Changing a minibinder against a STAS domain protein

The target is a STAS domain protein from Desulfuromonadia.

Target sequence: MSGLTIERKHGGDSGERYVLGVGGDLTIPFAGEFRGALLEALDQAGSVEVDVSGVSAVDITGLQLLCSAHRAACTRQKGFFLTGRDNPVFAESVGLAGFERHVGCSRDVGKNCIWIGGDE

Starting binder sequence: GLAKFSKKDQKLIIQLRRLGYFVSNYFQEDDFTRKDLLESAKENLENIEENEKDPDLRKVVKEYKKKVKKLIKKQ

Predicted starting complex, target first:
Amino acid sequence: MSGLTIERKHGGDSGERYVLGVGGDLTIPFAGEFRGALLEALDQAGSVEVDVSGVSAVDITGLQLLCSAHRAACTRQKGFFLTGRDNPVFAESVGLAGFERHVGCSRDVGKNCIWIGGDE
Amino acid sequence: GLAKFSKKDQKLIIQLRRLGYFVSNYFQEDDFTRKDLLESAKENLENIEENEKDPDLRKVVKEYKKKVKKLIKKQ
């Protein structure tokens, strides 16, 4: 059965990192559930990681929610990290939605652009 | 129509249509995260427009950017 799956974990030495393991469909029918999980994570920790290694479908709405969550994290002075982006399904969707053409992110004060990877 | 665009550009336009529906209909006016969504969508559309060479595709992107800007003003 297709759908969005979200595994929630606390990490870091003091439990300060909140990790969302995301699988399945990161697409518009499930956008509400994904948004809710992102907001929950931002409320509970000083740092949020979203692991997309398990997603099987992605559309622009999922990518846009990631952008909006990153912006919200910056406003709240929290860390926000995207891992598993080498997942071929995710990488292809980034390109098809036009995100591949990012040189850098204006919101990336610490050079932590979620679309380009680690240090920029 | 779409027929004049390359297959790659057709896929982008289809994604932009989905984005337009999403930003217009998915979140209620009182959703406290709507501002972050709209601002990030505007920034993404600006990036696509800035990097796109095809004037017809740039025009399509500009139309979606204008739609998002209008929604931001209603906040």

Every structure here is predicted and every binding outcome is inferred from those structures, with nothing measured.

1. Asn51, in the binder's second helix, lies against the target's Arg101 and hydrogen-bonds to its backbone. After Asn51→Leu, is the binder predicted to attach better than its parent, the best design so far? Result: No, far less well. The candidate cannot be placed on the target with confidence. Leucine's side chain cannot make the hydrogen bond, which may contribute, but there are no reliable new contacts to judge by.

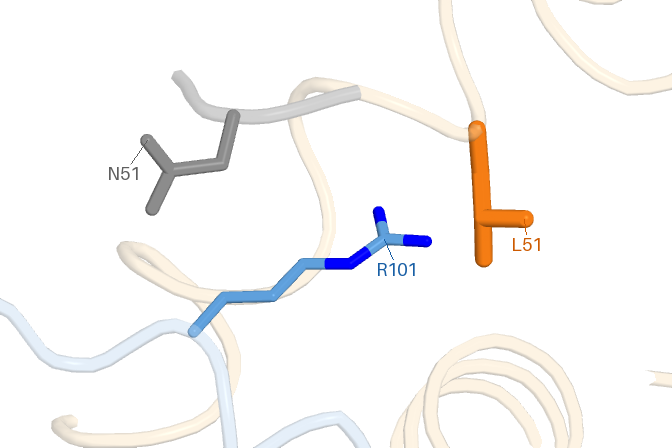
Asn51→Leu near the target's Arg101, with the candidate laid onto the parent's pose, the old side chain gray, the new one orange and target residues blue. The close-ups each come from a single predicted structure, whose polar contacts are dashed; some don't hold up in repeat predictions, and the text doesn't count them.

2. Tyr21, in the binder's first helix, rests on Ile28 in a target loop. Would Tyr21→Lys be expected to mature affinity? Result: No, predicted affinity erodes. The lysine finds no lasting partner, and the binder's Arg18 slips off the target's Ile28 and Thr61. A broad ring probably covers the hydrophobic isoleucine better than a flexible, charged chain does.

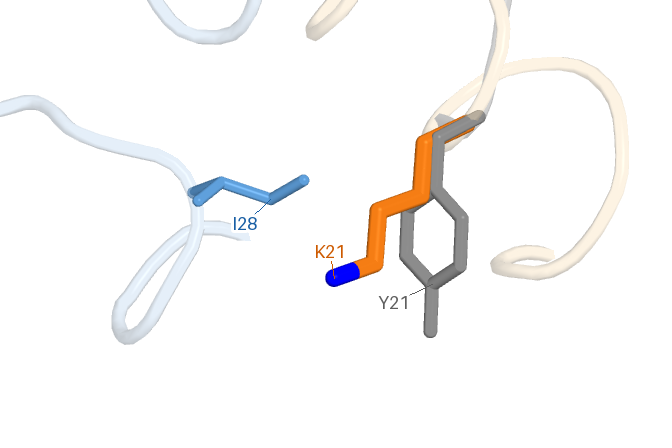
Tyr21→Lys beside the target's Ile28.

3. The binder's Arg18, also in the first helix, lies across the target's Ile28, Asp59 and Thr61, forming a salt bridge with the aspartate. Would Arg18→Gln leave predicted binding unaffected? Result: No, it drops sharply. Glutamine keeps only a contact with Asp59. The salt bridge and the packing on Ile28 and Thr61 vanish together, so this candidate cannot tell us which loss matters more.

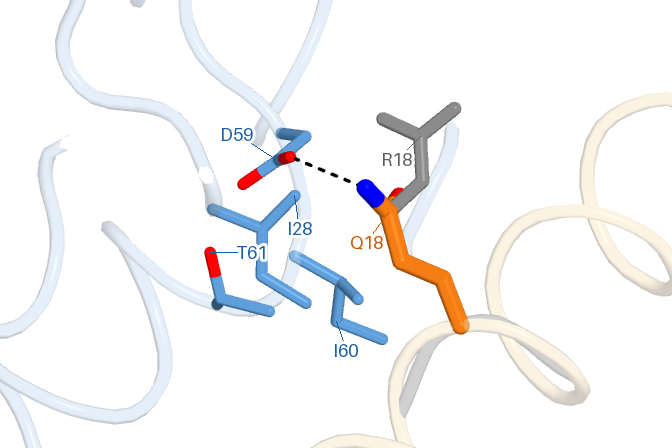
Arg18→Gln with the target's Ile28, Asp59, Ile60 and Thr61.

4. The parent still has Arg18 spanning that patch of the target. Where does the Arg18→Tyr candidate land in predicted binding? Result: Below the parent. Tyrosine also touches only Asp59, and the binder's Phe22 loses the target's Ile28. The rigid ring seems unable to settle against Ile28 and Thr61, so bulk alone does not appear to serve this site.

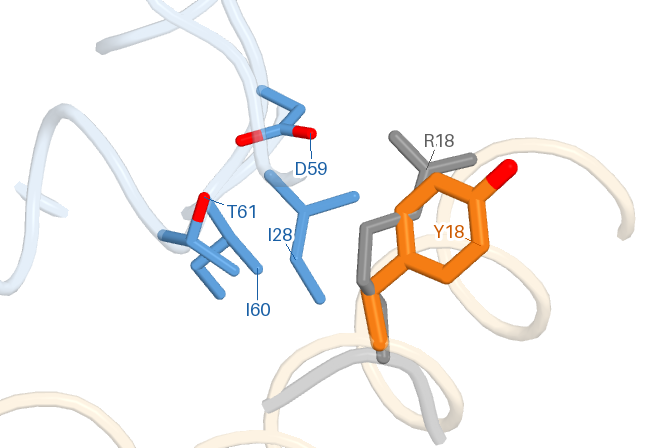
Arg18→Tyr with the target's Ile28, Asp59, Ile60 and Thr61.

5. Leu12, in the binder's first helix, sits against Ala97 in a target helix. Does Leu12→Glu make the modelled binder attach better? Result: No, it attaches less well. Glutamate leaves Ala97 and only grazes the target's Leu96. These nonpolar side chains offer nothing to offset a negative charge, which likely explains the preference for leucine.

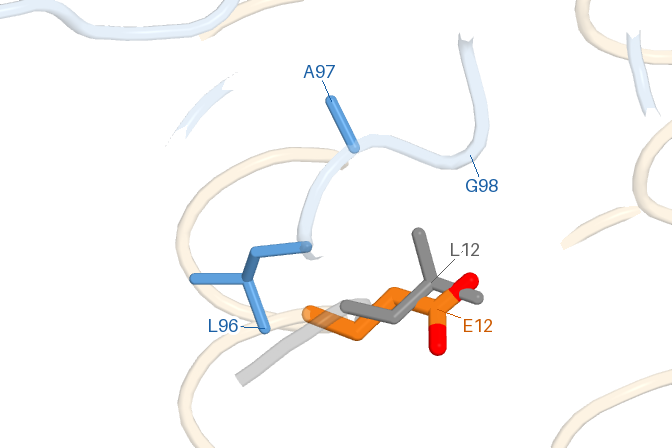
Leu12→Glu near the target's Leu96, Ala97 and Gly98.

6. Tyr26, in the loop after the binder's first helix, covers the target's Ala31 and Gly32 and hydrogen-bonds to the glycine's backbone. Would Tyr26→Asn count as affinity-maturing in the model? Result: No, computed affinity erodes. Asparagine holds no consistent contact with the target. It can form hydrogen bonds, but is probably too short to reach this helix.

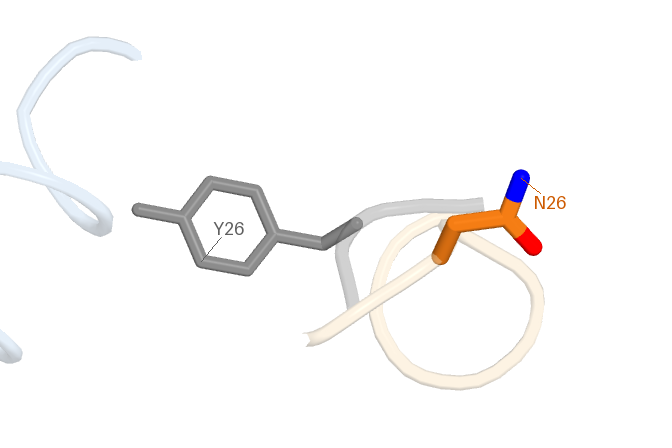
Tyr26→Asn, with the parent laid onto the new pose and no target residue near enough to draw.

7. Consider the binder's Tyr26 again, lying on the target's Ala31 and Gly32. Is it true that Tyr26→His leaves computed binding unaffected? Result: No, it drops. Histidine merely brushes the target's Ile28, and new hydrogen bonds from the binder's Asn44 and Asn47 do not make up the difference. The smaller ring seems to lack tyrosine's reach.

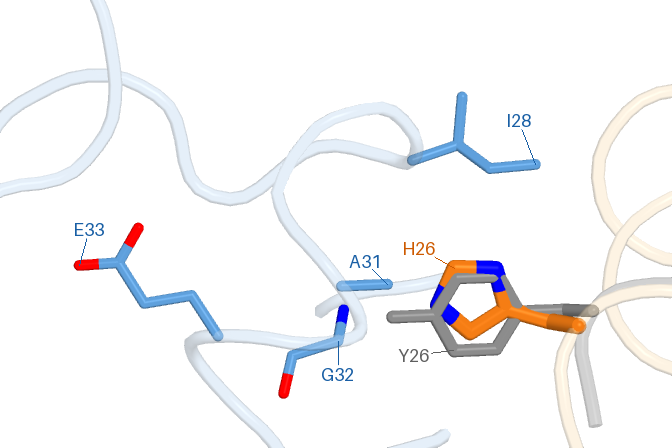
Tyr26→His with the target's Ile28, Ala31, Gly32 and Glu33.

8. Ser40, in the binder's second helix, hydrogen-bonds to the target's Gln64 and touches Cys67. Where does Ser40→Ala fall relative to the parent? Result: Below it in predicted binding. Alanine contacts the target's Cys67 and Arg71 but loses the bonding to Gln64, and the binder's Asp36 loses its salt bridge with Arg71. Removing the hydroxyl with nothing in its place may loosen this stretch of helix.

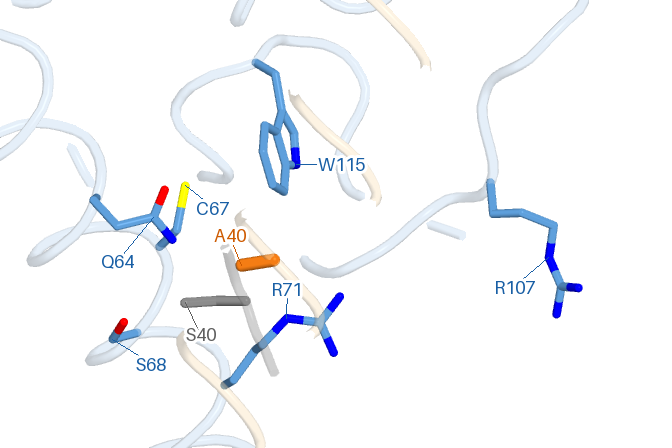
Ser40→Ala among the target's Gln64, Cys67, Ser68 and Arg71.

9. One helical turn along, the binder's Asn44 touches Phe99 in a target loop and hydrogen-bonds to the target's His102. Is the binder predicted to attach better after Asn44→His? Result: Yes, it attaches better, and this candidate becomes the parent. Histidine keeps those interactions, adds packing on the target's Gly98 and His102, and hydrogen-bonds to the backbone of its Ala97. The ring plausibly fills more of the space against the loop while still supplying polar atoms.

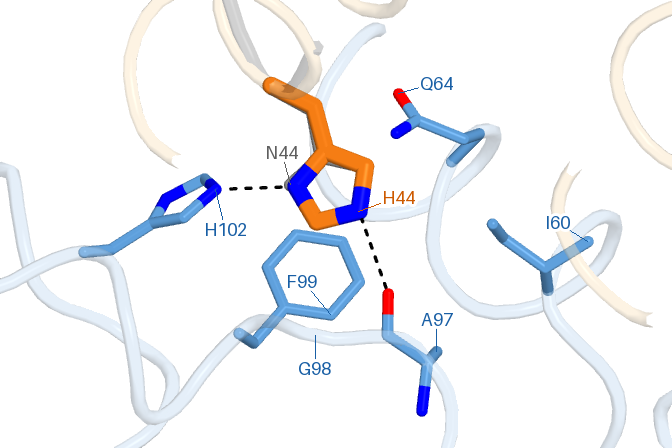
Asn44→His with the target's Ala97, Gly98, Phe99 and His102.

10. In this parent, Ala41 of the binder's second helix only skims the target's Gln64. Would Ala41→His be expected to mature affinity? Result: No, predicted affinity erodes severely. Histidine gains a hydrogen bond to Gln64, but the binder's Lys11 and Gln15 lose the target's Leu96 and Ala97, and Lys8 loses a salt bridge to the target's Glu100. The ring may need more room than there is, disturbing how the first helix sits.

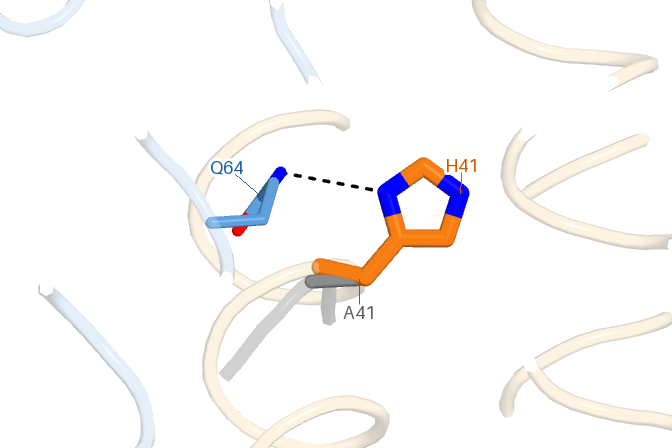
Ala41→His beside the target's Gln64.

11. Phe32, near the start of the binder's second helix, now makes only glancing contact with the target's Arg35. Would Phe32→Asp leave modelled binding unaffected? Result: No, it rises, and the change is carried forward. Aspartate has just as little contact, so direct packing does not explain the gain. Nearby, the binder's Asp36 acquires a salt bridge with Arg35. Extra negative charge may suit this arginine-bearing face, and aspartate often stabilizes the beginning of a helix.

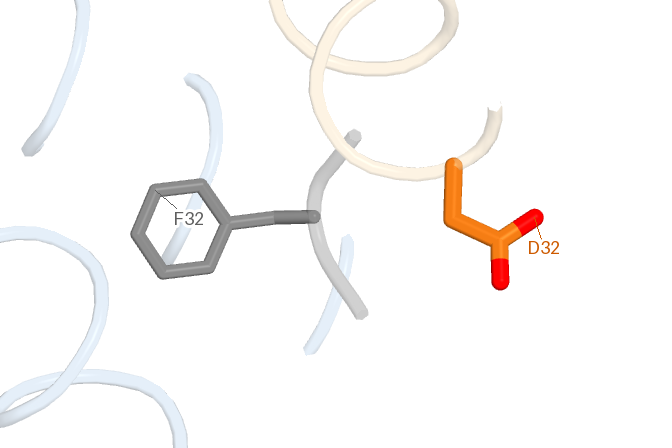
Phe32→Asp, with the parent laid onto the new pose and no target residue near enough to draw.

12. The binder's Asp36, in the second helix, now pairs with the target's Arg35. Where does Asp36→Glu land in predicted binding? Result: Below the parent. Glutamate pairs with the target's Arg71 instead and lies against Ser68 and Ala72, while the binder's Asp9, Leu12 and Glu52 lose the target's Arg101. The longer chain may shift the binder's seating, though the local contacts alone do not account for the decline.

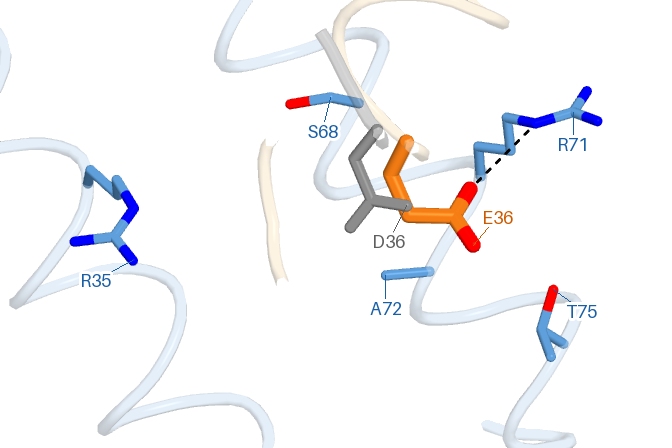
Asp36→Glu with the target's Arg35, Ser68, Arg71 and Ala72.

13. Thr33, early in the binder's second helix, leans on the target's Arg35 and hydrogen-bonds to it. Does Thr33→Ile make the binder attach better in the model? Result: No, less well. Isoleucine touches Arg35 and reaches the target's Leu39, but the hydrogen bond disappears, as does the salt bridge from the binder's Asp36 to Arg35. Threonine's hydroxyl may help hold that arginine in place.

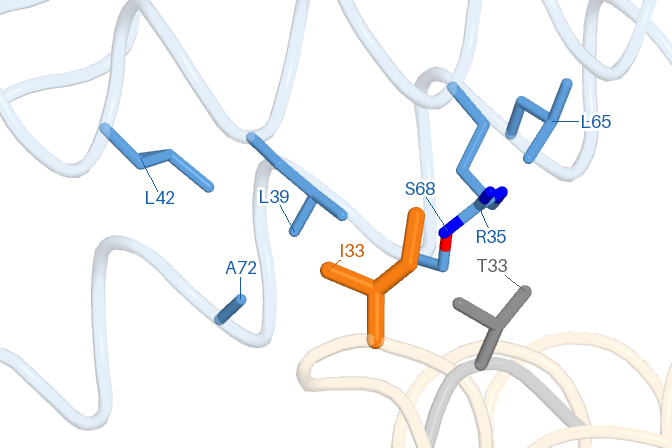
Thr33→Ile with the target's Arg35, Leu39, Leu65 and Ser68.

14. In the current parent, the binder's Ser40 hydrogen-bonds to the target's Gln64 and touches Cys67 and Ser68. Would Ser40→Val be an affinity-maturing change? Result: No, predicted affinity stays about flat, and serine is kept. Valine gives up the hydrogen bond but nestles against Cys67, Ser68 and Arg71, and the binder's Asp36 gains a salt bridge with that arginine. Valine's extra packing may repay the lost bond where alanine's could not.

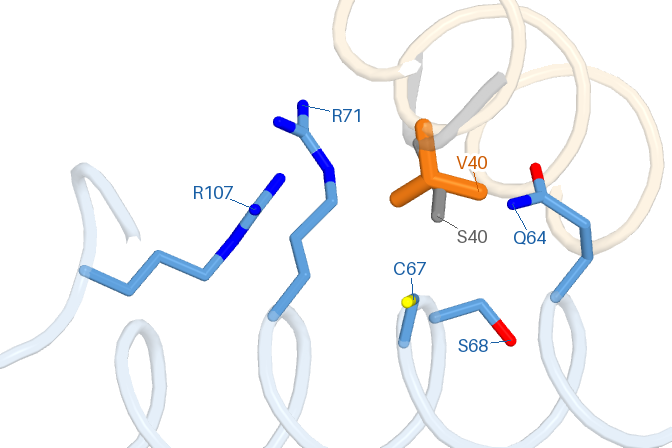
Ser40→Val among the target's Gln64, Cys67, Ser68 and Arg71.

15. The binder's Ala41 now meets the target's Gln64 through a backbone hydrogen bond. Is it true that Ala41→Ile leaves predicted binding unaffected? Result: No, it drops. Isoleucine presses on Gln64 without that bond, and the binder's Gln15, Arg18 and Tyr21 lose the target's Ala97, Thr61 and Ile28, respectively. As with histidine, added bulk here seems to cost the first helix some of its hold.

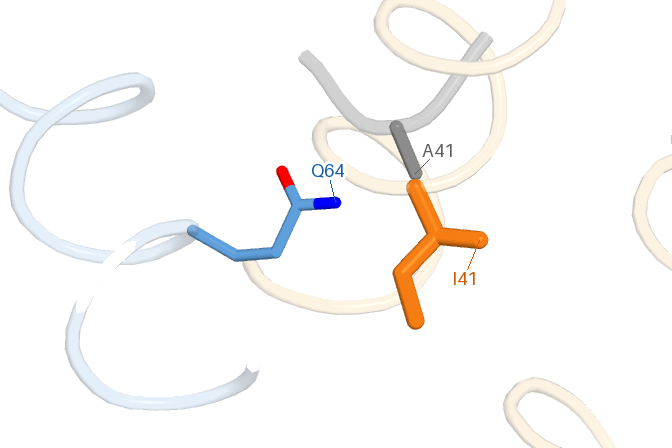
Ala41→Ile beside the target's Gln64.

16. Return to the binder's Ser40, set against the target's Gln64, Cys67 and Ser68. Where does Ser40→Arg stand relative to the parent? Result: Far below it in computed binding. The new arginine touches Cys67 and the target's own Arg71, bringing positive charges together, and the bond to Gln64 is gone. Repulsion and crowding are the likely causes.

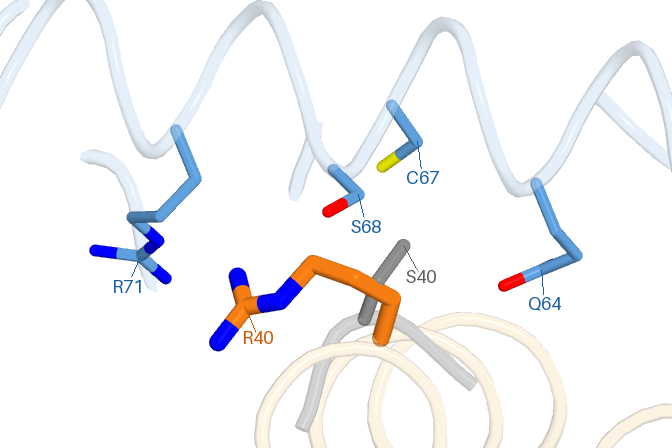
Ser40→Arg among the target's Gln64, Cys67, Ser68 and Arg71.

17. In this parent, the binder's loop residue Tyr26 rests on the target's Ile28. Is the binder expected to attach better after Tyr26→Phe? Result: No, less well. Phenylalanine keeps no stable contact, and the binder's Tyr21 also leaves Ile28. Only the hydroxyl has been removed, so it may help position the ring, although this parent shows no hydrogen bond from it to the target.

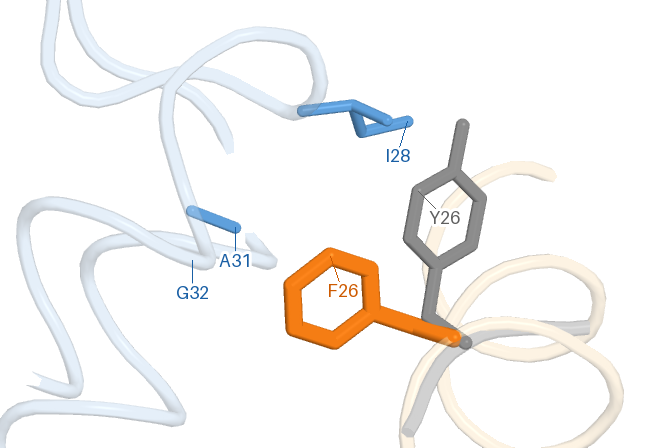
Tyr26→Phe with the target's Ile28, Ala31 and Gly32.

18. The binder's Thr33 still touches and hydrogen-bonds to the target's Arg35. Would Thr33→Tyr mature affinity in the model? Result: No, predicted affinity erodes. Tyrosine spreads over the target's Arg35, Leu39, Leu65 and Ser68, hydrogen-bonding to Ser68 and the Leu65 backbone. Yet the binder's Phe27 loses the target's Ala31 and Gly32. Like isoleucine, tyrosine forfeits the hydrogen bond to Arg35 and appears to displace its neighbors, so a busier side chain need not mean a better fit.

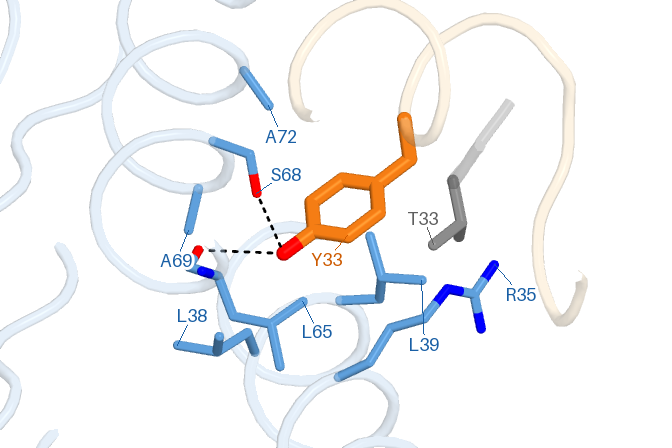
Thr33→Tyr with the target's Arg35, Leu39, Leu65 and Ser68.

19. The binder's Arg18 now touches the target's Asp59 and Thr61, keeping its salt bridge with the aspartate. Would Arg18→Leu leave predicted binding unaffected? Result: No, it rises, and this candidate becomes the parent. Leucine fits against the target's Ile28, Asp59, Ile60 and Thr61, while the binder's Asp36 regains its salt bridge with the target's Arg71. The charge pair at Asp59 is thus dispensable here. Covering this largely nonpolar patch, which glutamine and tyrosine failed to do on an earlier parent, probably matters more.

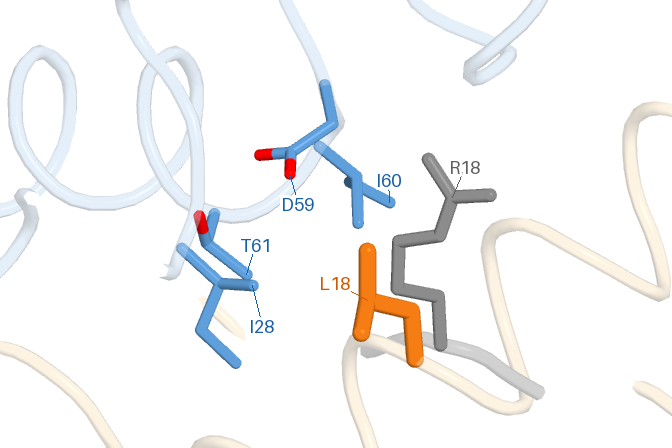
Arg18→Leu with the target's Ile28, Asp59, Ile60 and Thr61.

The best design overall carries Asn44→His, Phe32→Asp and Arg18→Leu. It is predicted to bind far better than the starting binder, with a confidently modelled interface.

Final binder sequence: GLAKFSKKDQKLIIQLRLLGYFVSNYFQEDDDTRKDLLESAKEHLENIEENEKDPDLRKVVKEYKKKVKKLIKKQ

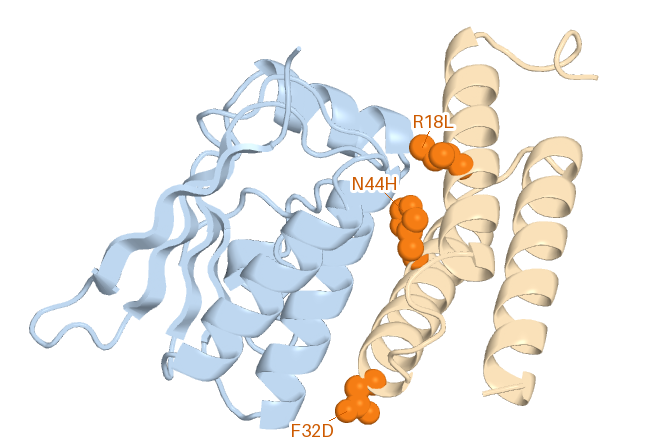
The final complex, with the target pale blue, the binder pale orange and the side chains that differ from the start shown as orange spheres.

What, then, does this target want? Along the binder's first helix and the following loop, the predictions favor nonpolar and aromatic cover. Leu12 sits on the target's Ala97, while Leu18, Leu19, Tyr21 and Phe22 share the surface around its Ile28, Ile60 and Thr61. The binder's Gln15 adds a hydrogen bond to the Ile60 backbone, and Tyr26 and Phe27 extend the cover toward the target's Ala31, Gly32 and Arg35.

Along the second helix, the predictions favor mostly compact, polar side chains. The binder's Thr33 hydrogen-bonds to the target's Arg35, and Asp36 and Glu43 supply negative charge for the target's Arg35 and Arg71, with Asp32 preferred to phenylalanine at the edge. Binder position 40 takes serine or valine, position 41 favors a small alanine against the target's Gln64, and His44 fits the target's Ala97, Gly98 and Phe99.

The predictions disfavor glutamate at binder position 12, lysine at 21, glutamine or tyrosine at 18, and every replacement tried for Tyr26. On the second helix, they argue against bulk at 33 or 41, a longer acid at 36, alanine at 40, leucine in place of Asn51, and positive charge at 40 facing the target's Arg71.